# Fitting a nanobody to a phage tail assembly protein

The surface this nanobody covers, on a phage tail assembly protein from Rhodopseudomonas, is built mainly of helices and neighboring strands. It mixes hydrophobic side chains with polar and acidic ones. All structures and binding outcomes here come from a prediction model, and none is measured in an experiment.

Target sequence: MAEFTRDPDGSRTRMLIKPIEGHGETVIKAIRLRPPRYRDILANGDPTQLIVMDGAALPQTDMGTVGKYIAALSLDAAGGDKVDPGLLEQLDYRDALALTDAVADFFSAASRSATPPPTN

Starting nanobody: EVQLQASGGGLVQAGGSLRLSCAASGSIYTINFSAWYRQSPGKERELVAKSFFGKLTYADSVKGRFTISNDAAKNTVDLQMNSLKPEDTAVYYCNAVVSPLGVRASDGPEVWGQGTQVTVSS

This is the structural model for those sequences.
Amino acid sequence: MAEFTRDPDGSRTRMLIKPIEGHGETVIKAIRLRPPRYRDILANGDPTQLIVMDGAALPQTDMGTVGKYIAALSLDAAGGDKVDPGLLEQLDYRDALALTDAVADFFSAASRSATPPPTN
Amino acid sequence: EVQLQASGGGLVQAGGSLRLSCAASGSIYTINFSAWYRQSPGKERELVAKSFFGKLTYADSVKGRFTISNDAAKNTVDLQMNSLKPEDTAVYYCNAVVSPLGVRASDGPEVWGQGTQVTVSS
Repeated sequence: MAEFTRDPDGSRTRMLIKPIEGHGETVIKAIRLRPPRYRDILANGDPTQLIVMDGAALPQTDMGTVGKYIAALSLDAAGGDKVDPGLLEQLDYRDALALTDAVADFFSAASRSATPPPTN
Repeated sequence: EVQLQASGGGLVQAGGSLRLSCAASGSIYTINFSAWYRQSPGKERELVAKSFFGKLTYADSVKGRFTISNDAAKNTVDLQMNSLKPEDTAVYYCNAVVSPLGVRASDGPEVWGQGTQVTVSS
């Protein structure tokens, strides 16, 4: 069961369980996360931190950093318009967790191997 | 089987302070989202504070007096309650979405703690 799709252009798309209200009379039914660019990574860093537990380094997701990526990368999938970060407060928690996984997916070794570099 | 254990409640004089703490049992967990709710007798449970993508949100009635925080090293969600008033008297409940280390966020459960009574006397 996929929580998000990997798009041909390298984006990640989530069909929302609970659509959110856009500006005016618009309804956002799906969020597309564009691939992060160098500038985004420079500004926000890696959303995964290493913590040391019993002598092992284990990855732990920093939810504040994930939130910054979701704010920067989110587009309305229908038209490609940037989603106002304030609207993202409406997200159902399950949709928010799926977007968290999608952000993390941009930084995984397997995903980086499978995702072509942006052409822009 | 993750459980949340809330502690720190009790009886306190108006103007006093309490710190509630809510710890995940078992293995080390990531706390992805967290909240504190409260319920007074005869009233519906209300949101007191939440942390969502690092953004902190508070009920108007507690803004400026209460602070929600996470302690990653202890794997706890804390609620610092200052300048307590008799109307803050309630049972307080913690709520979190957690994931075990190495488990993706969307697979982690939502869990609730047992209530802890806070009573503020005048």

Residues are numbered sequentially along each chain, without an antibody numbering scheme. Each variant is built on, and compared with, the best design so far, called the incumbent.

## CDR2 and CDR3 across the helices and strands

What does F53L+L101R do to the starting nanobody? Computed binding goes up, and both mutations are carried forward. In CDR2, F53 lies against the target's M63, V66, G67, I70 and A96, whereas the smaller leucine keeps only A96. In CDR3, L101 touches target I51, L58 and Q60, while arginine rests on target M53 and hydrogen bonds to Q60. Binder F52 also picks up target L91. The new polar bond may outweigh the lost packing, though neither mutation is tested alone.

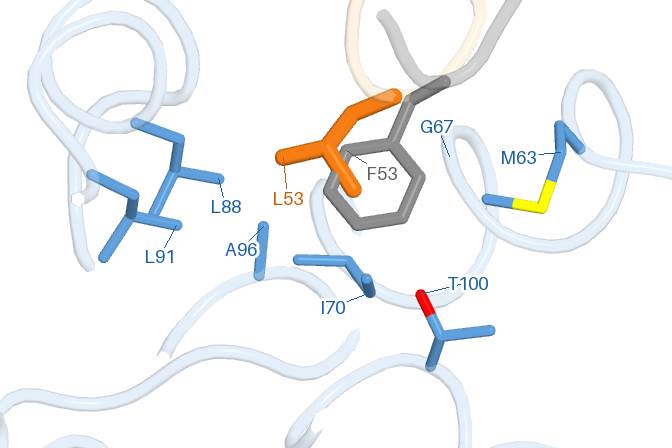
F53L near target M63, I70 and A96, with the old side chain gray, the new one orange and target residues blue. Each close-up shows one of several predicted models, with close polar atoms joined by dashes; the text goes by what most predictions agree on, which may be fewer bonds.

How does the incumbent respond to L53T+R104H? Computed binding goes down sharply, and the model cannot place the nanobody reliably. Threonine puts a hydroxyl where leucine meets target A96, and histidine shortens the CDR3 side chain beside target D101 while largely removing its charge. Either could be responsible.

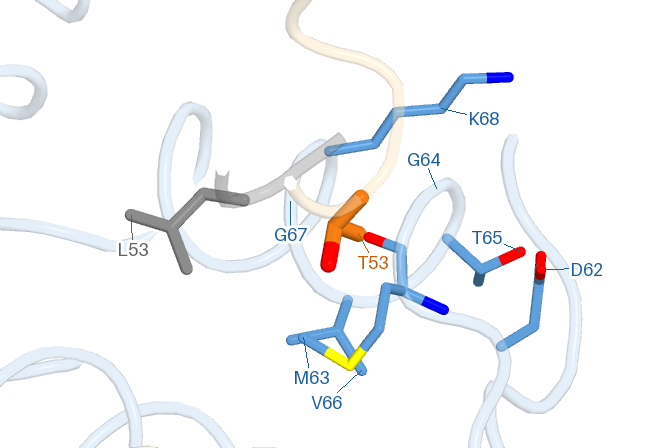
L53T laid onto the earlier design's pose, near target M63, V66 and G67.

Can lysine stand in for arginine in S27I+R104K? The pair is computed to be unfavorable. Lysine still touches target D101, and CDR1 position 27 merely shifts from grazing target M53 to grazing L58. Binder L53 moves from target A96 to M63 and V66, and binder F52 loses target L91, so the cost may lie in how CDR2 sits.

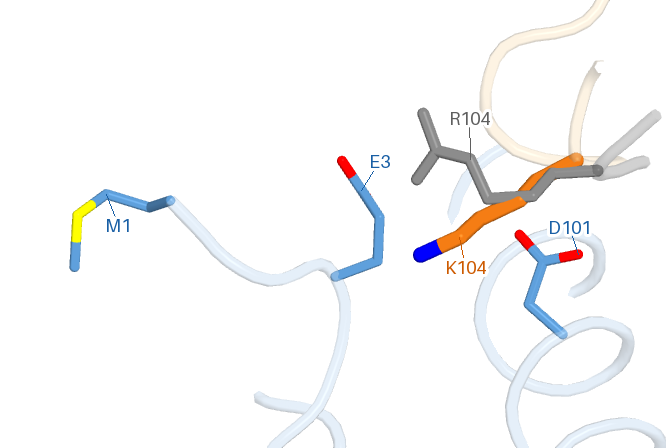
R104K beside target M1, E3 and D101.

What comes of F52W+S106G? Computed binding goes far down, with no trustworthy placement. In the incumbent, CDR2's F52 fits against target E89, L91, Y93 and A96, where tryptophan may be too bulky. CDR3's S106 hydrogen bonds to target D101 through both backbone and side chain, and glycine has no hydroxyl to offer.

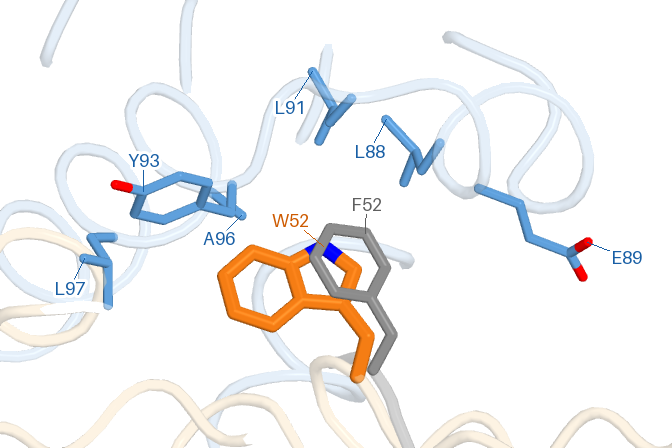
F52W laid onto the earlier design's pose, among target E89, L91, Y93 and A96.

What if leucine returns to CDR3, in I31V+R101L? Computed binding goes down. Either CDR1 residue only skims target M63. Leucine touches target L58 but gives up arginine's contact with M53 and its hydrogen bond to Q60. Although binder E110 gains a hydrogen bond to target Y93, the result suggests that arginine suits this strand better.

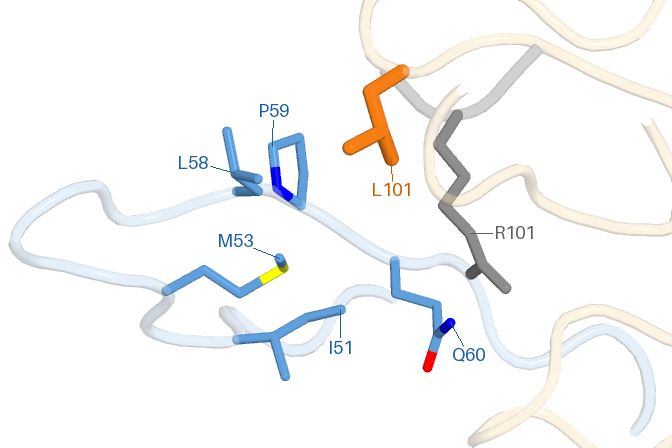
R101L beside target M53, L58 and Q60.

Is there room for G54E+G102R? The variant is computed to be strongly unfavorable, and its position on the target is uncertain. G54 in CDR2 brushes target M63 and G64, and G102 in CDR3 brushes target P59. Long charged side chains may crowd these spots, or the loops may need glycine's flexibility.

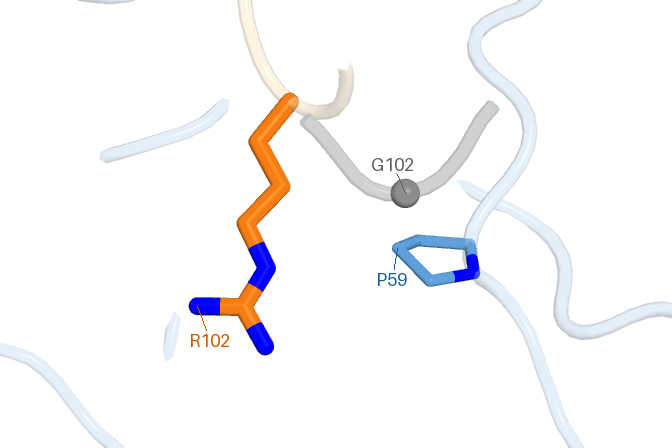
G102R laid onto the earlier design's pose, next to target P59.

How does CDR3 take R104P+S106N? Computed binding goes down steeply, and no dependable complex emerges. Both original residues contact target D101, with S106 also touching target E3 and L97. Proline restricts the backbone and removes a positive charge, while asparagine changes the reach of the hydrogen-bonding group. Either might disturb the loop's hold on that aspartate.

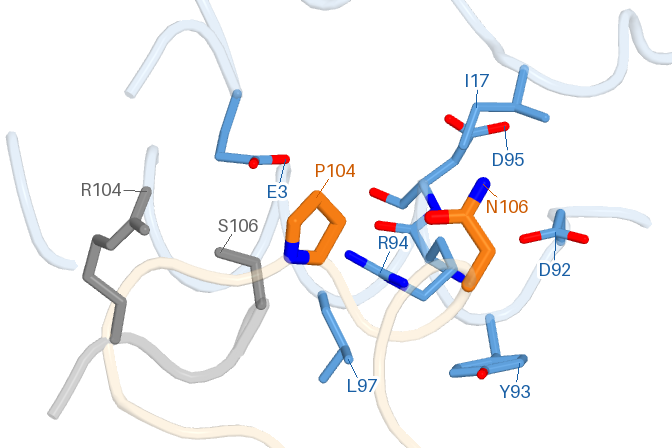
R104P+S106N laid onto the earlier design's pose, near target E3, R94 and L97.

## CDR1 and CDR2 along the target surface

Will smaller hydrophobic residues serve in F52L+L53V? Computed binding goes down. Leucine at binder position 52 keeps target Y93 and A96 but loses E89 and L91, while valine at 53 adds target I70 to A96. Binder R104 gains a salt bridge to target E3, and binder N32 loses target L97. The additions apparently fail to make up for the lost packing.

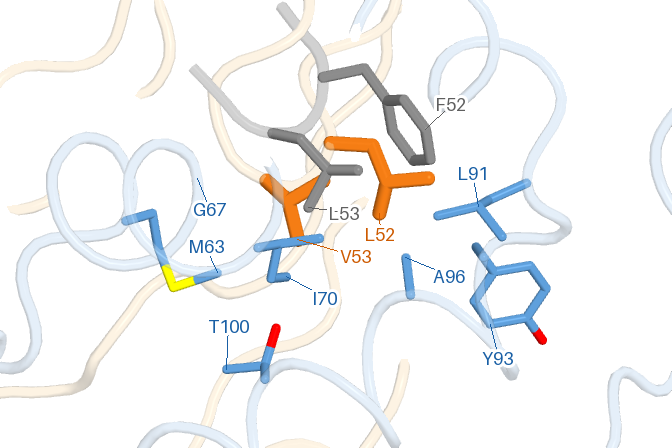
F52L+L53V near target I70, L91, Y93 and A96.

What happens when two rings are replaced, in F33L+F52V? The change is computed to be highly unfavorable. In CDR1, F33 spans target M63, Y93, A96 and L97, but leucine reaches only Y93 and L97. Valine at binder position 52 scarcely meets target A96, and binder N32 again loses target L97. The smaller side chains probably leave this hydrophobic patch underfilled.

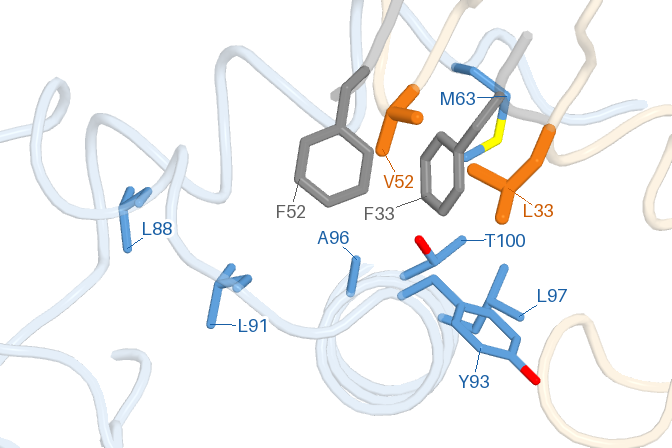
F33L+F52V facing target M63, L91, Y93, A96 and L97.

Does CDR1 benefit from S27E+T30Y? Computed binding goes down by a wide margin, and the model finds no convincing binding arrangement. The original serine and threonine make only glancing contact with target M53 and Q60, respectively. Those light contacts do not explain so large a loss.

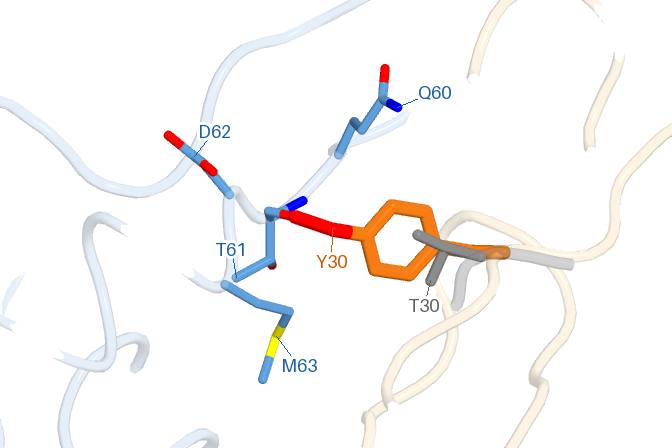
T30Y beside target Q60, T61, D62 and M63.

What about T30Q+N32L in the same loop? Computed binding goes up substantially, and this variant becomes the incumbent. Where threonine hardly reaches target Q60, glutamine lies against Q60 and T61 and hydrogen bonds to T61's backbone and side chain. Leucine retains asparagine's contact with target M63 but drops L97. Binder S27 and framework N75 settle against target M53, and binder R101 adds a bond to the backbone of target P59. Glutamine's long polar side chain seems well matched to the strand, although leucine may contribute too.

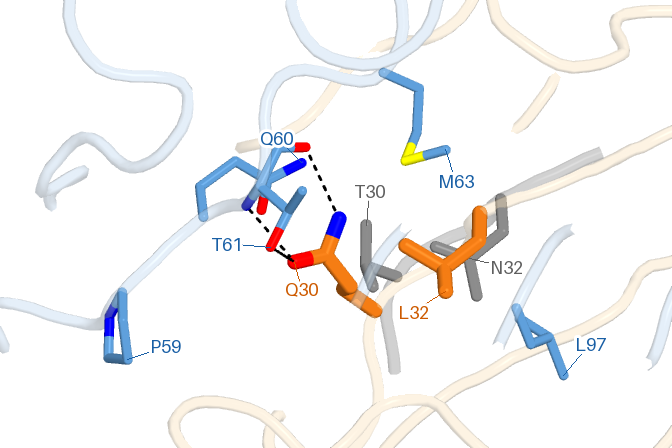
T30Q+N32L near target Q60, T61, M63 and L97.

## CDR3 beside the target's strands

How does R101F+V103T fare? It is computed to be very unfavorable. Binder R101 now touches target L58 and P59 and hydrogen bonds to Q60 and the P59 backbone. Phenylalanine lies against target I51, M53 and Q60 but can make neither bond, and binder Q30 loses its side-chain bond to target T61. Position 103 has no lasting contact either way. Hydrophobic packing seems a poor substitute for these polar links.

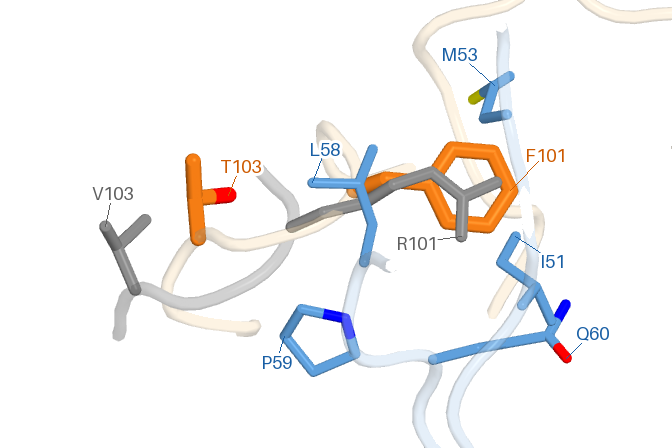
R101F+V103T near target I51, M53, P59 and Q60.

Would R101T+G108Y, with its small polar residue at 101, behave differently? Here too, computed binding goes down a long way. Threonine only grazes target P59, apparently too short to reproduce arginine's bonds, and tyrosine skims target Y93 and L97 just as glycine does. Binder S27 and N75 lose target M53, and binder A72 loses target Q60, suggesting a looser hold on the strands.

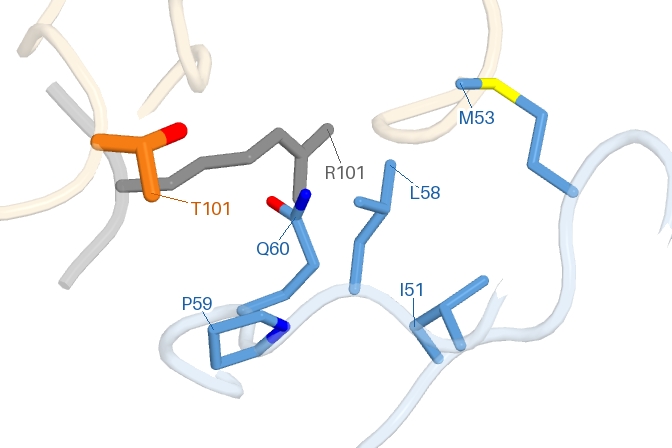
R101T beside target L58, P59 and Q60.

## Around target M63 and L97

What do the tyrosines of G26Y+F33Y bring to CDR1? Computed binding goes down. Neither keeps a stable target contact, a small change for G26, which only brushes target M53, but a large one for F33. Binder F52 shifts onto target M63 and L97 and leaves L91, while binder L53 leaves target A96. The added hydroxyl at 33 may be hard to accommodate in a hydrophobic patch.

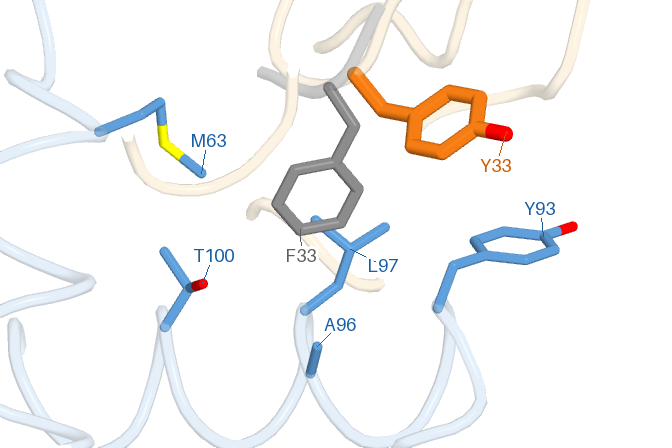
F33Y near target M63, Y93, A96 and L97.

Where does L32F+P109E leave the design? The pair is computed to be favorable, and both mutations are kept. Leucine touches only target M63, whereas phenylalanine spans target T61, M63, L97 and T100. In CDR3, glutamate just reaches target Y93, where proline has no lasting contact. Binder Q30 loses its side-chain bond to target T61 and binder F52 loses target Y93, so the ring's broader packing is the likeliest source of the gain.

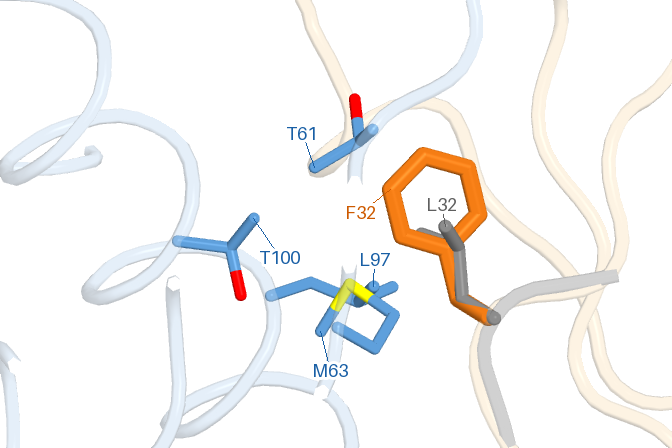
L32F among target T61, M63, L97 and T100.

Can bulk move from CDR1 to CDR2, as in F33L+L53W? Computed binding goes down heavily. Tryptophan extends beyond leucine's contact with target A96 to V66, G67, I70, L91 and L99, and hydrogen bonds to T100. However, L33 again loses target M63 and A96, binder F32 loses target L97 and T100, and binder F52 loses target L91. The large ring may displace its neighbors, or F33L may account for the loss.

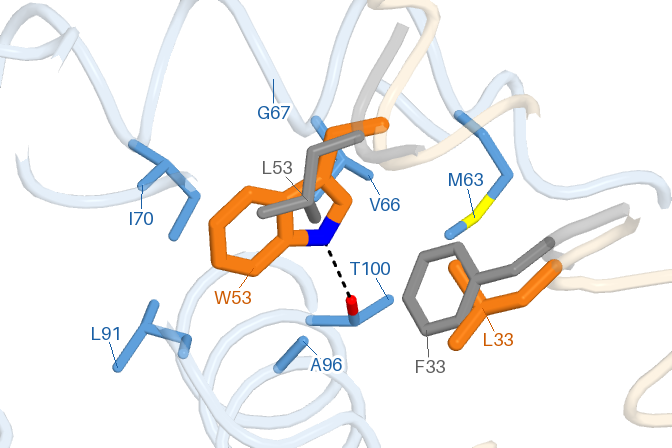
F33L+L53W near target M63, I70, A96 and T100.

## What the target favors

The best design carries T30Q+N32F+F53L+L101R+P109E. Its computed binding is far above that of the start, and its interface is modelled with confidence.

Final sequence: EVQLQASGGGLVQAGGSLRLSCAASGSIYQIFFSAWYRQSPGKERELVAKSFLGKLTYADSVKGRFTISNDAAKNTVDLQMNSLKPEDTAVYYCNAVVSPRGVRASDGEEVWGQGTQVTVSS

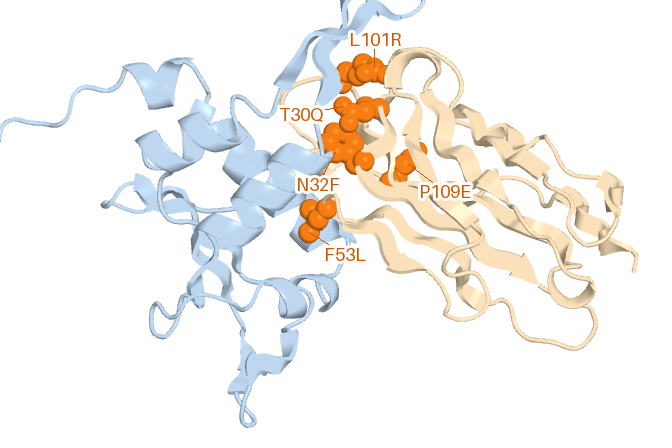
The final complex, with the target pale blue, the binder pale orange and side chains that differ from the start as orange spheres.

The predictions favor phenylalanines at binder positions 32, 33 and 52, covering the target patch around M63, L91, A96 and L97, with a moderately sized leucine at 53 against A96. Along the strand, they favor long hydrogen-bond donors: binder Q30 for the backbone of target T61, and binder R101 for target P59 and Q60. They also favor preserving CDR3's R104, A105 and S106 beside target D101, to which the latter two hydrogen bond.

Mutations come in pairs throughout, so individual preferences remain inferences. With that limit, the predictions argue against shrinking or enlarging F52, replacing F33 with leucine or tyrosine, putting a hydrophobic or short residue at binder position 101, or placing long charged residues at both G54 and G102.